The target is the E1B protein, small T-antigen, of Human mastadenovirus E.

Target sequence: MEIWTVLEDFHKTRQLLENASNGVSYLWRFCFGGDLAKLVYRAKQDYREQFEDILRECPGLFDALNLGHQSHFNQRISRALDFTTPGRTTAAVAFFAFIFDKWSQETHFSRDYQLDFLAVALWRTWKCQRLNAISGYLPVQPLDTLRILSLQQQEDQEENPRAGLDPPAEE

Starting minibinder sequence: SLEELEEKIKEKRKKLEKFFNKYPKPKDEDGEITEEGLKKMEKWWKKFKKSPKYDEMKKLKREYNKLQDEYFEEIEKEMQ

Computed backbone of the complex, before any changes:
Amino acid sequence: MEIWTVLEDFHKTRQLLENASNGVSYLWRFCFGGDLAKLVYRAKQDYREQFEDILRECPGLFDALNLGHQSHFNQRISRALDFTTPGRTTAAVAFFAFIFDKWSQETHFSRDYQLDFLAVALWRTWKCQRLNAISGYLPVQPLDTLRILSLQQQEDQEENPRAGLDPPAEE
Amino acid sequence: SLEELEEKIKEKRKKLEKFFNKYPKPKDEDGEITEEGLKKMEKWWKKFKKSPKYDEMKKLKREYNKLQDEYFEEIEKEMQ
Repeated sequence: MEIWTVLEDFHKTRQLLENASNGVSYLWRFCFGGDLAKLVYRAKQDYREQFEDILRECPGLFDALNLGHQSHFNQRISRALDFTTPGRTTAAVAFFAFIFDKWSQETHFSRDYQLDFLAVALWRTWKCQRLNAISGYLPVQPLDTLRILSLQQQEDQEENPRAGLDPPAEE
Repeated sequence: SLEELEEKIKEKRKKLEKFFNKYPKPKDEDGEITEEGLKKMEKWWKKFKKSPKYDEMKKLKREYNKLQDEYFEEIEKEMQ
């Protein structure tokens, strides 16, 4: 089953996040998770350091999550997600599974609440971007500082020699 | 209610996980997944599938999936 088809269904999105998380055993994932959960889990492990770096640039993220500030999470994280290819979508879902693993260590919220929160955020963001692409609406705005920081973080990790003094484009 | 469904799902999950209590974990001492570890886990799984416990596990998995479907339906109502 393709990852984009899974993201169209909230229940399947939630199951994918759960089955890619550290909260299930490797055997559970092998038996019940299917090929996508194995793929997302592998991506989560392969990109762990990059995901750690992104979260380091988001101080107070888990404090906001623990206060139930869903719009703040959507502004900082959800809107920066890239669903343009299956590979990028896999990485986006893997990032959310990584957030779940970290958040579960720092919260008093139940496992089910955390999965519901993250799955709603992921599922709604996918639907919003898909509808915008279909309708010909303007692309999702590069609205929040977090998306820009994530792109700059990846480029800075390779120490790109882009030394432009141009101020950011204003819009 | 969502609280009743959550408790039933939690109980079924615990019962399901007991079938997997002693599987050979495919990680080495450093936490790395190894090809040898995966083969050992897959061999254990093939042996488990031939046991009478496999049918018990499959029945319980269907009950678990049904509860999750009910939970999902209740969540959808509340998201509206």

Every structure and every verdict on binding here comes from a computed model of the interface, not from a measurement.

Round 1 makes the binder mutation K61->F in helix 3, where the lysine lies against the target's F32. The predicted outcome for engagement of the target is a loss, so the starting design remains the running best. The variant cannot be placed reliably on the target, which leaves the cause unclear, but offering F32 an aromatic partner is apparently not enough.

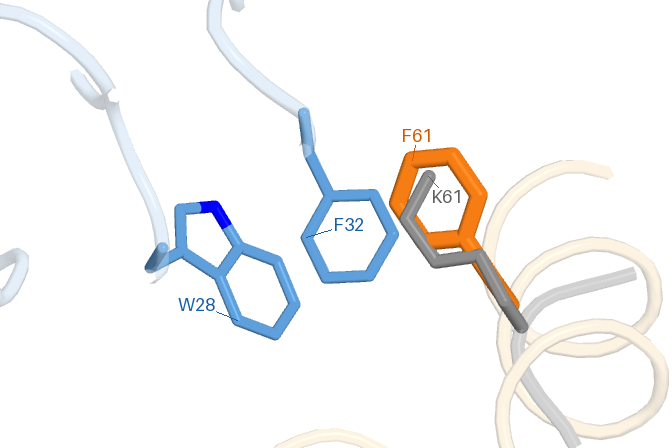
K61->F beside the target's W28 and F32, with the old side chain in gray, the new one in orange and target residues in blue. These views use one predicted model apiece and draw its polar contacts as dashes; the text follows the consensus of the predictions, so the two can differ.

Round 2 tries R13->P + Y23->L + F72->L. In helix 1, R13 forms a salt bridge with the target's E18; the loop residue Y23 meets target S25 and L27; and F72, in helix 3, rests on target F10 and H11. Predicted binding worsens sharply, and no dependable bound arrangement emerges. Proline removes the salt bridge and tends to break helices, though either leucine could share the blame.

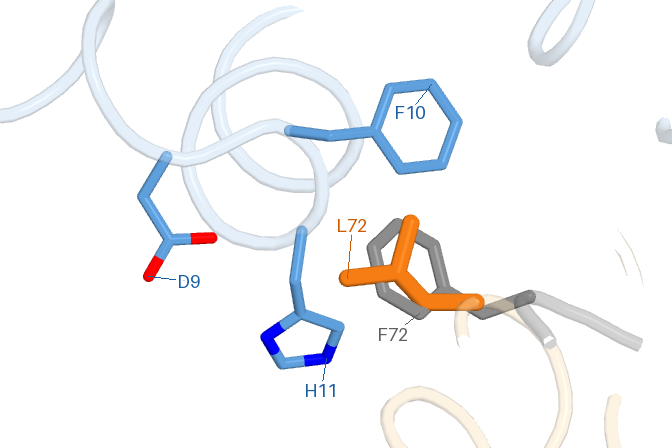
F72->L next to the target's D9, F10 and H11.

Round 3 changes all three helices with E17->W + W45->Y + Y71->L. E17 touches the target's W28, W45 covers target L27, F30 and C31, and Y71 hydrogen-bonds to target D116. The combination is likely a major setback. Its modelled contacts are too uncertain to read, but a smaller ring at 45 may cover less hydrophobic surface, and a leucine side chain at 71 cannot hydrogen-bond.

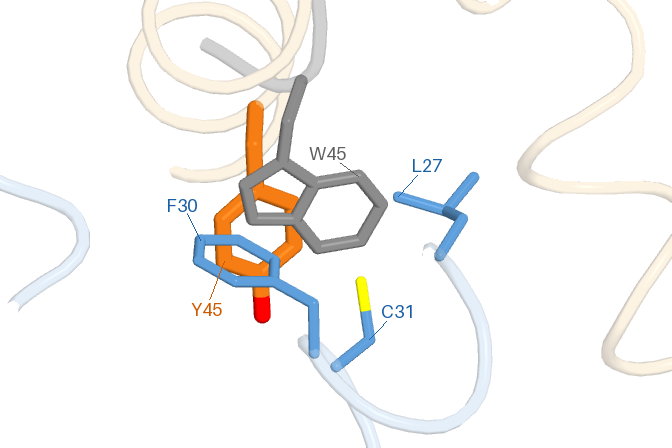
W45->Y with the target's L27, F30 and C31.

Round 4 brings Y23->M + K27->M + F72->I. In the binder's loop, Y23 contacts target S25 and L27 while K27 has no steady partner; F72 sits against target F10 and H11. The model suggests that these mutations leave affinity lower than before. Without a trustworthy structure, the effect of the loop changes cannot be separated from that of the isoleucine.

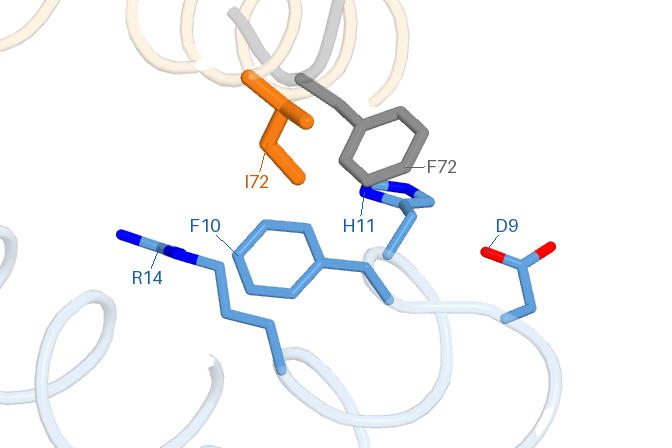
F72->I among the target's D9, F10, H11 and R14.

Round 5 tests Y64->R alone, replacing a helix 3 tyrosine that leans on the target's W28. The computed outcome is a heavy loss of engagement, with no well-defined position for the binder. A reasonable inference is that the broad, largely nonpolar face of W28 suits an aromatic neighbor better than a flexible, charged one.

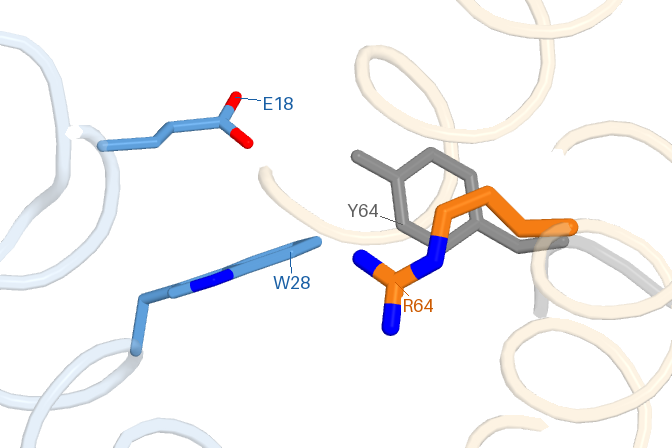
Y64->R laid onto the earlier design's pose, near the target's E18 and W28.

Round 6 moves one turn along helix 3 to Q68->T, where the glutamine hydrogen-bonds to the target's Q15. Modelled binding worsens. The new contacts are uncertain, but threonine is shorter and may fail to reach a polar partner across the interface.

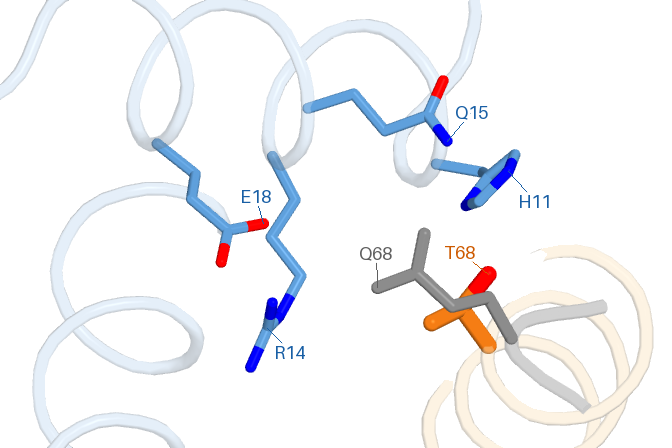
Q68->T with the target's H11, R14, Q15 and E18.

Round 7 combines K61->M + Y64->H + D69->S, all in helix 3. K61 touches the target's F32, Y64 touches target W28, and D69 hydrogen-bonds to target H11. This set is expected to be a severe setback, and it yields no reliable complex. Histidine may cover W28 less well and serine may fall short of H11, although no single mutation can be held responsible.

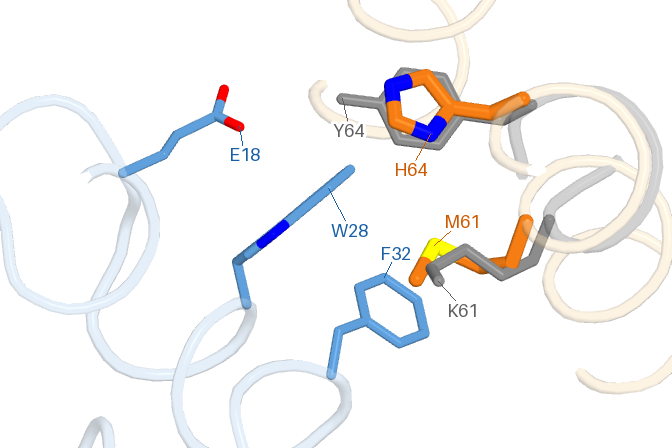
K61->M + Y64->H overlaid on the earlier design's pose, with the target's E18, W28 and F32.

Round 8 makes Y71->F, at the helix 3 tyrosine that hydrogen-bonds to the target's D116. The model puts affinity lower than before, without settling where the variant sits. Phenylalanine keeps the ring and lacks only the hydroxyl, so this comparison suggests that the polar tip of tyrosine matters near the acidic part of the target.

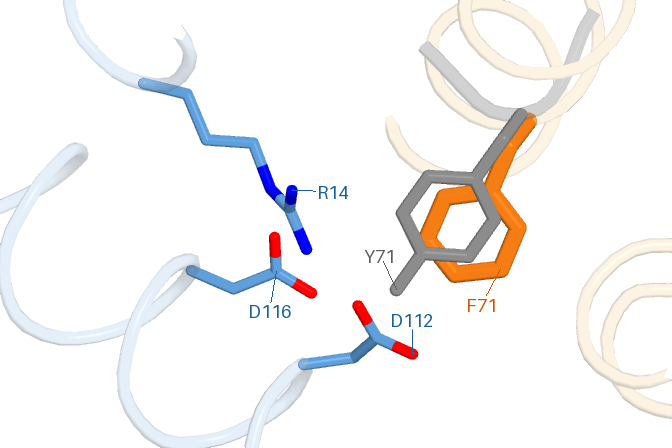
Y71->F laid onto the earlier design's pose, beside the target's R14, D112 and D116.

Round 9 tries K61->F + D69->E + Y71->F. The original residues meet the target's F32, H11 and D116 respectively, D69 and Y71 through hydrogen bonds. The predicted outcome is a large loss, again without a credible bound structure. Each phenylalanine is unfavorable alone, so their costs may add up, while the glutamate's share is unknown. The starting design is still the running best.

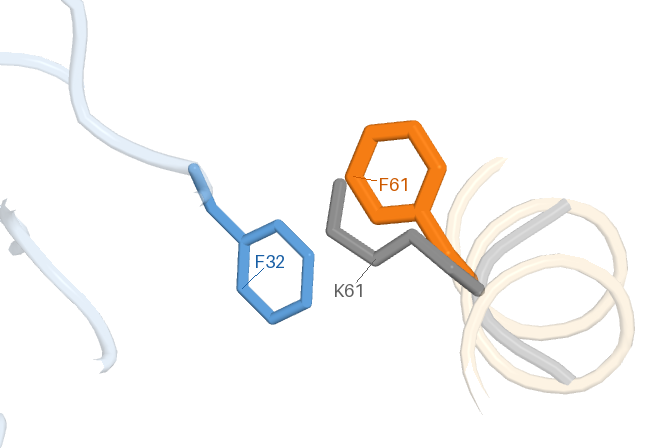
K61->F superimposed on the earlier design's pose, with the target's F32.

Round 10 tests F72->V, at the helix 3 position facing the target's F10 and H11. Predicted binding improves greatly, and this variant becomes the running best. V72 keeps both contacts, while binder Q68 gains a hydrogen bond to target R14 and binder Y71 settles against target R14 and D116. The compact valine probably lets the helix seat more snugly while preserving nonpolar contact. Leucine and isoleucine appear here only alongside other mutations, so rounds 2 and 4 say little about their own merits.

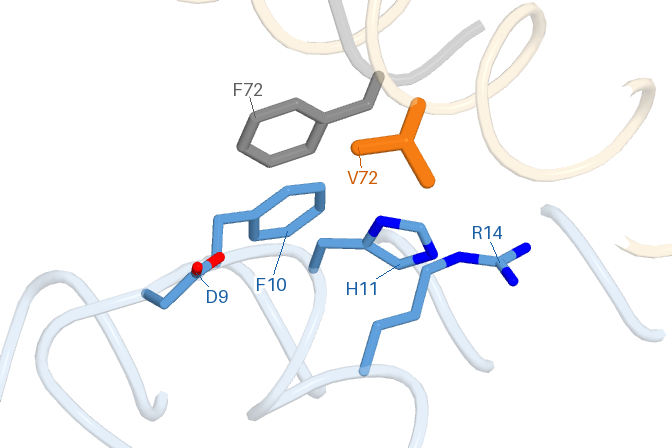
F72->V facing the target's D9, F10, H11 and R14.

Round 11 adds R13->M + D69->L + M79->Y to the V72 design. R13 now hydrogen-bonds to the backbone of target G23 and lies near the like-charged target R111. D69 grazes target H11, and M79, at the end of helix 3, contacts target V120 and W123. The trio is likely a setback and is not kept. In the model, M13 meets target W28 and R111, L69 rests on H11, and Y79 touches target V120 and R124, with a backbone hydrogen bond to the latter. These contacts do not explain the decline, though losing the bond to G23 may contribute.

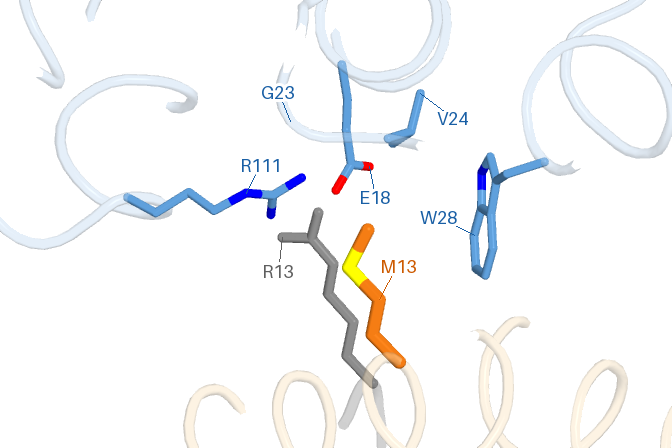
R13->M with the target's E18, G23, V24, W28 and R111.

Round 12 applies K49->R + E76->S + M79->A. K49, in helix 2, has no lasting contact with the target. In helix 3, E76 touches target F10 close to the negatively charged target D9, and M79 lies against target V120 and W123. The model suggests that affinity ends up higher than before, so all three mutations join V72 in the running best.

None of the new side chains holds a steady contact, but the binder shifts. Its E6 leaves the like-charged target D112 for target S110, its I9 meets D112, and its E17 hydrogen-bonds to the backbone of target S25, while its R13 releases target G23. Less repulsion between acidic groups and a reseated helix 1 could explain the gain, which cannot be assigned to one mutation.

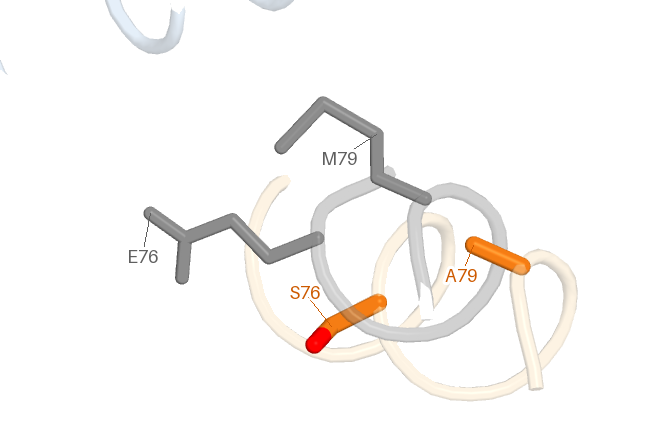
M79->A + E76->S with the old binder laid onto the new pose and no target residue close enough to draw.

Round 13 introduces E6->R + F20->S + I75->M. In helix 1, E6 hydrogen-bonds to the target's S110 and F20 nestles among target L27, W28, C31 and F32; in helix 3, I75 meets target Y113 and D116. The computed outcome is a steep loss of engagement, and the binder's placement becomes uncertain. A small polar serine facing a hydrophobic patch is a plausible cause, but the charge reversal at 6 and the change at 75 may also count.

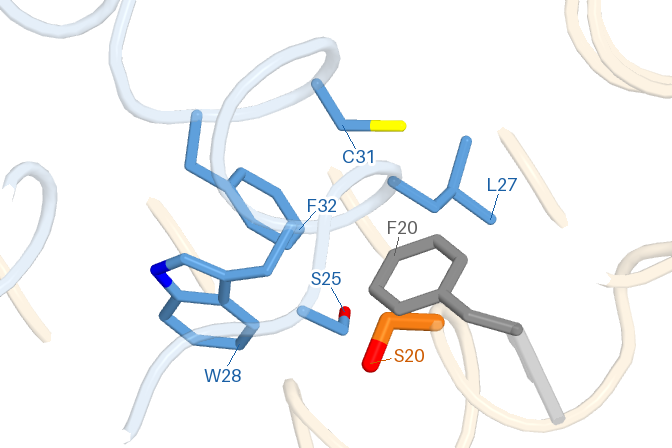
F20->S opposite the target's S25, L27, W28, C31 and F32.

Round 14 tries M41->F + K61->F + D69->E. M41, in helix 2, contacts the target's Y26, L27 and F30, while K61 touches target F32 and D69 hydrogen-bonds to target H11. Modelled binding worsens, and the running best stays. F41 keeps the same partners, F61 reaches target W28 as well as F32, and E69 touches H11 without the hydrogen bond. The binder's Y23 gains a bond to the backbone of target Y26, but its E17 loses the one to the backbone of target S25, and its E6 and R13 also give up contacts. The added bulk may gain local packing at the expense of helix 1.

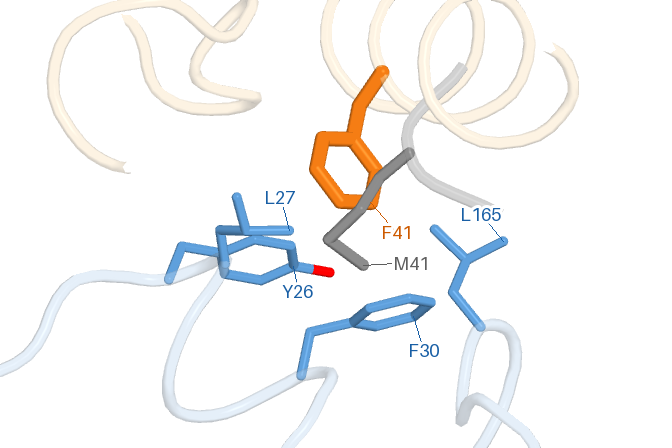
M41->F with the target's Y26, L27, F30 and L165.

Round 15 pairs E17->I + K61->Y. E17 hydrogen-bonds to both the backbone and the side chain of target S25 and touches target W28, and K61 lies on target F32. The pair is predicted to be a serious setback, with no clear bound geometry. Isoleucine cannot replace the glutamate's hydrogen bonds, and a ring at 61 may be unwelcome, as in round 1.

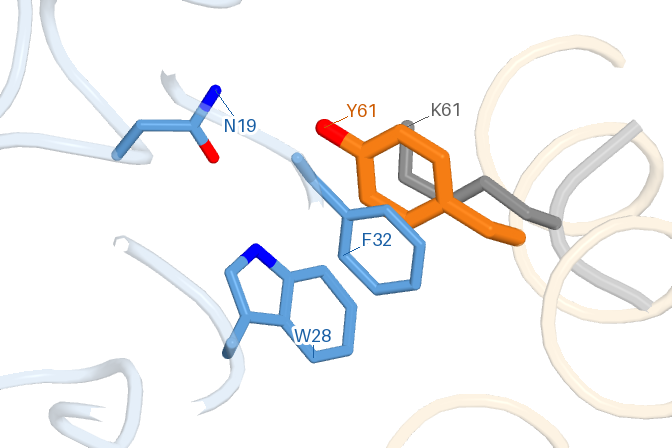
K61->Y laid onto the earlier design's pose, near the target's N19, W28 and F32.

Round 16 makes R13->Y + K27->D. In the running best, R13 lies along the target's W28 and R111 and forms a salt bridge with target D112, while the loop residue K27 only brushes target Y41. The model leaves affinity far lower than before and offers no dependable contacts. Losing the salt bridge may matter, although the charge reversal in the loop cannot be ruled out.

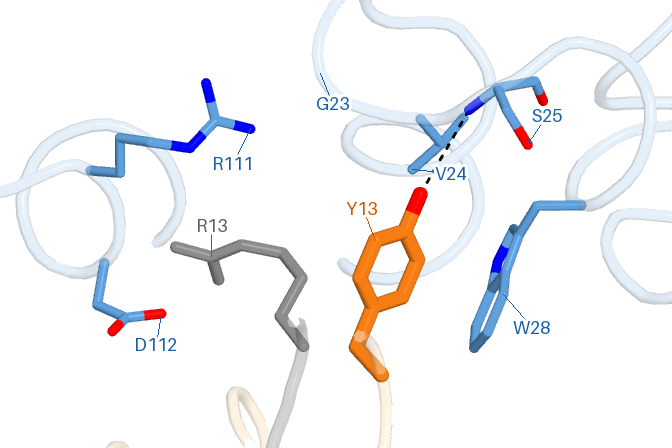
R13->Y among the target's G23, V24, S25, W28, R111 and D112.

Round 17 tests V72->K, where the valine fits against the target's F10, H11 and R14. The predicted outcome is a large loss of engagement. No reliable structure shows why, but lysine would put a long, positively charged chain beside the nonpolar F10 and the positive R14, probably a poor match in both shape and charge.

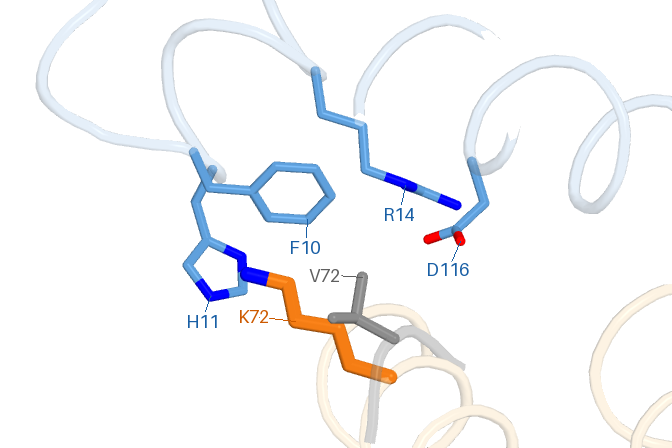
V72->K overlaid on the earlier design's pose, with the target's F10, H11, R14 and D116.

Round 18 makes L16->I + F20->L on neighboring turns of helix 1. L16 touches the target's W28, and F20 contacts target L27, W28, C31 and F32. Predicted binding improves, and both mutations enter the running best. I16 now reaches F32 as well as W28, while L20 keeps L27 and W28. Around them, binder K25 picks up target L27, binder M57 target C31, and binder K61 target W28. Trimming bulk while staying hydrophobic seems to let neighboring side chains close in, though neither mutation is tested alone.

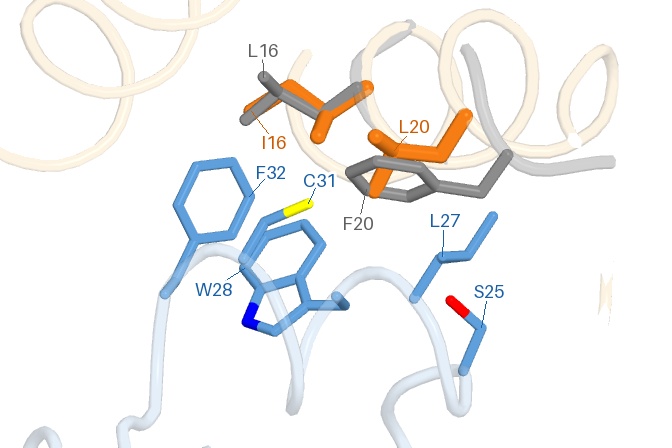
F20->L + L16->I beside the target's S25, L27, W28, C31 and F32.

The best design overall carries L16->I + F20->L + K49->R + F72->V + E76->S + M79->A. It is predicted to bind far better than the start, with a confidently modelled interface.

Final sequence: SLEELEEKIKEKRKKIEKFLNKYPKPKDEDGEITEEGLKKMEKWWKKFRKSPKYDEMKKLKREYNKLQDEYVEEISKEAQ

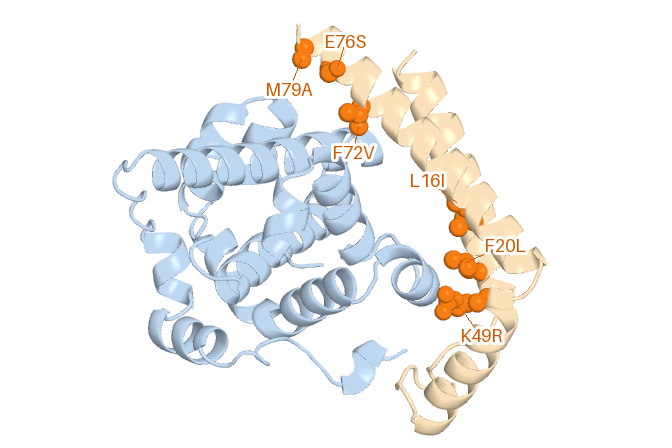
The whole final complex, with the target in pale blue, the binder in pale orange and the side chains that differ from the start as orange spheres.

The predictions favor a binder that covers the target's hydrophobic patch of Y26, L27, W28, F30, C31 and F32 without crowding it. On the binder, that means medium aliphatic side chains at 16 and 20, supported by M41, W44, W45 and M57, with tyrosine at 64 and lysine at 61. Against the target's F10, H11 and R14, they favor a compact nonpolar residue at 72, where valine gives the clearest gain.

Polar contacts surround this packing in the best model. Binder E6 hydrogen-bonds to target S110, E17 to target S25, Y64 to target E18, Q68 to target R14 and D112, D69 to target H11, and Y71 to the backbone of target Y113. Single mutations support keeping the reach of Q68 and the hydroxyl of Y71. The case for retaining binder E6, R13, E17, D69 and I75, and for small residues at 76 and 79, is less direct because it rests on combined mutations.

The predictions disfavor phenylalanine or lysine at binder position 72, arginine at 64 and an aromatic ring at 61. More tentatively, they argue against proline within helix 1, a small polar residue at 20, and acidic side chains crowding the target's D9 or D112.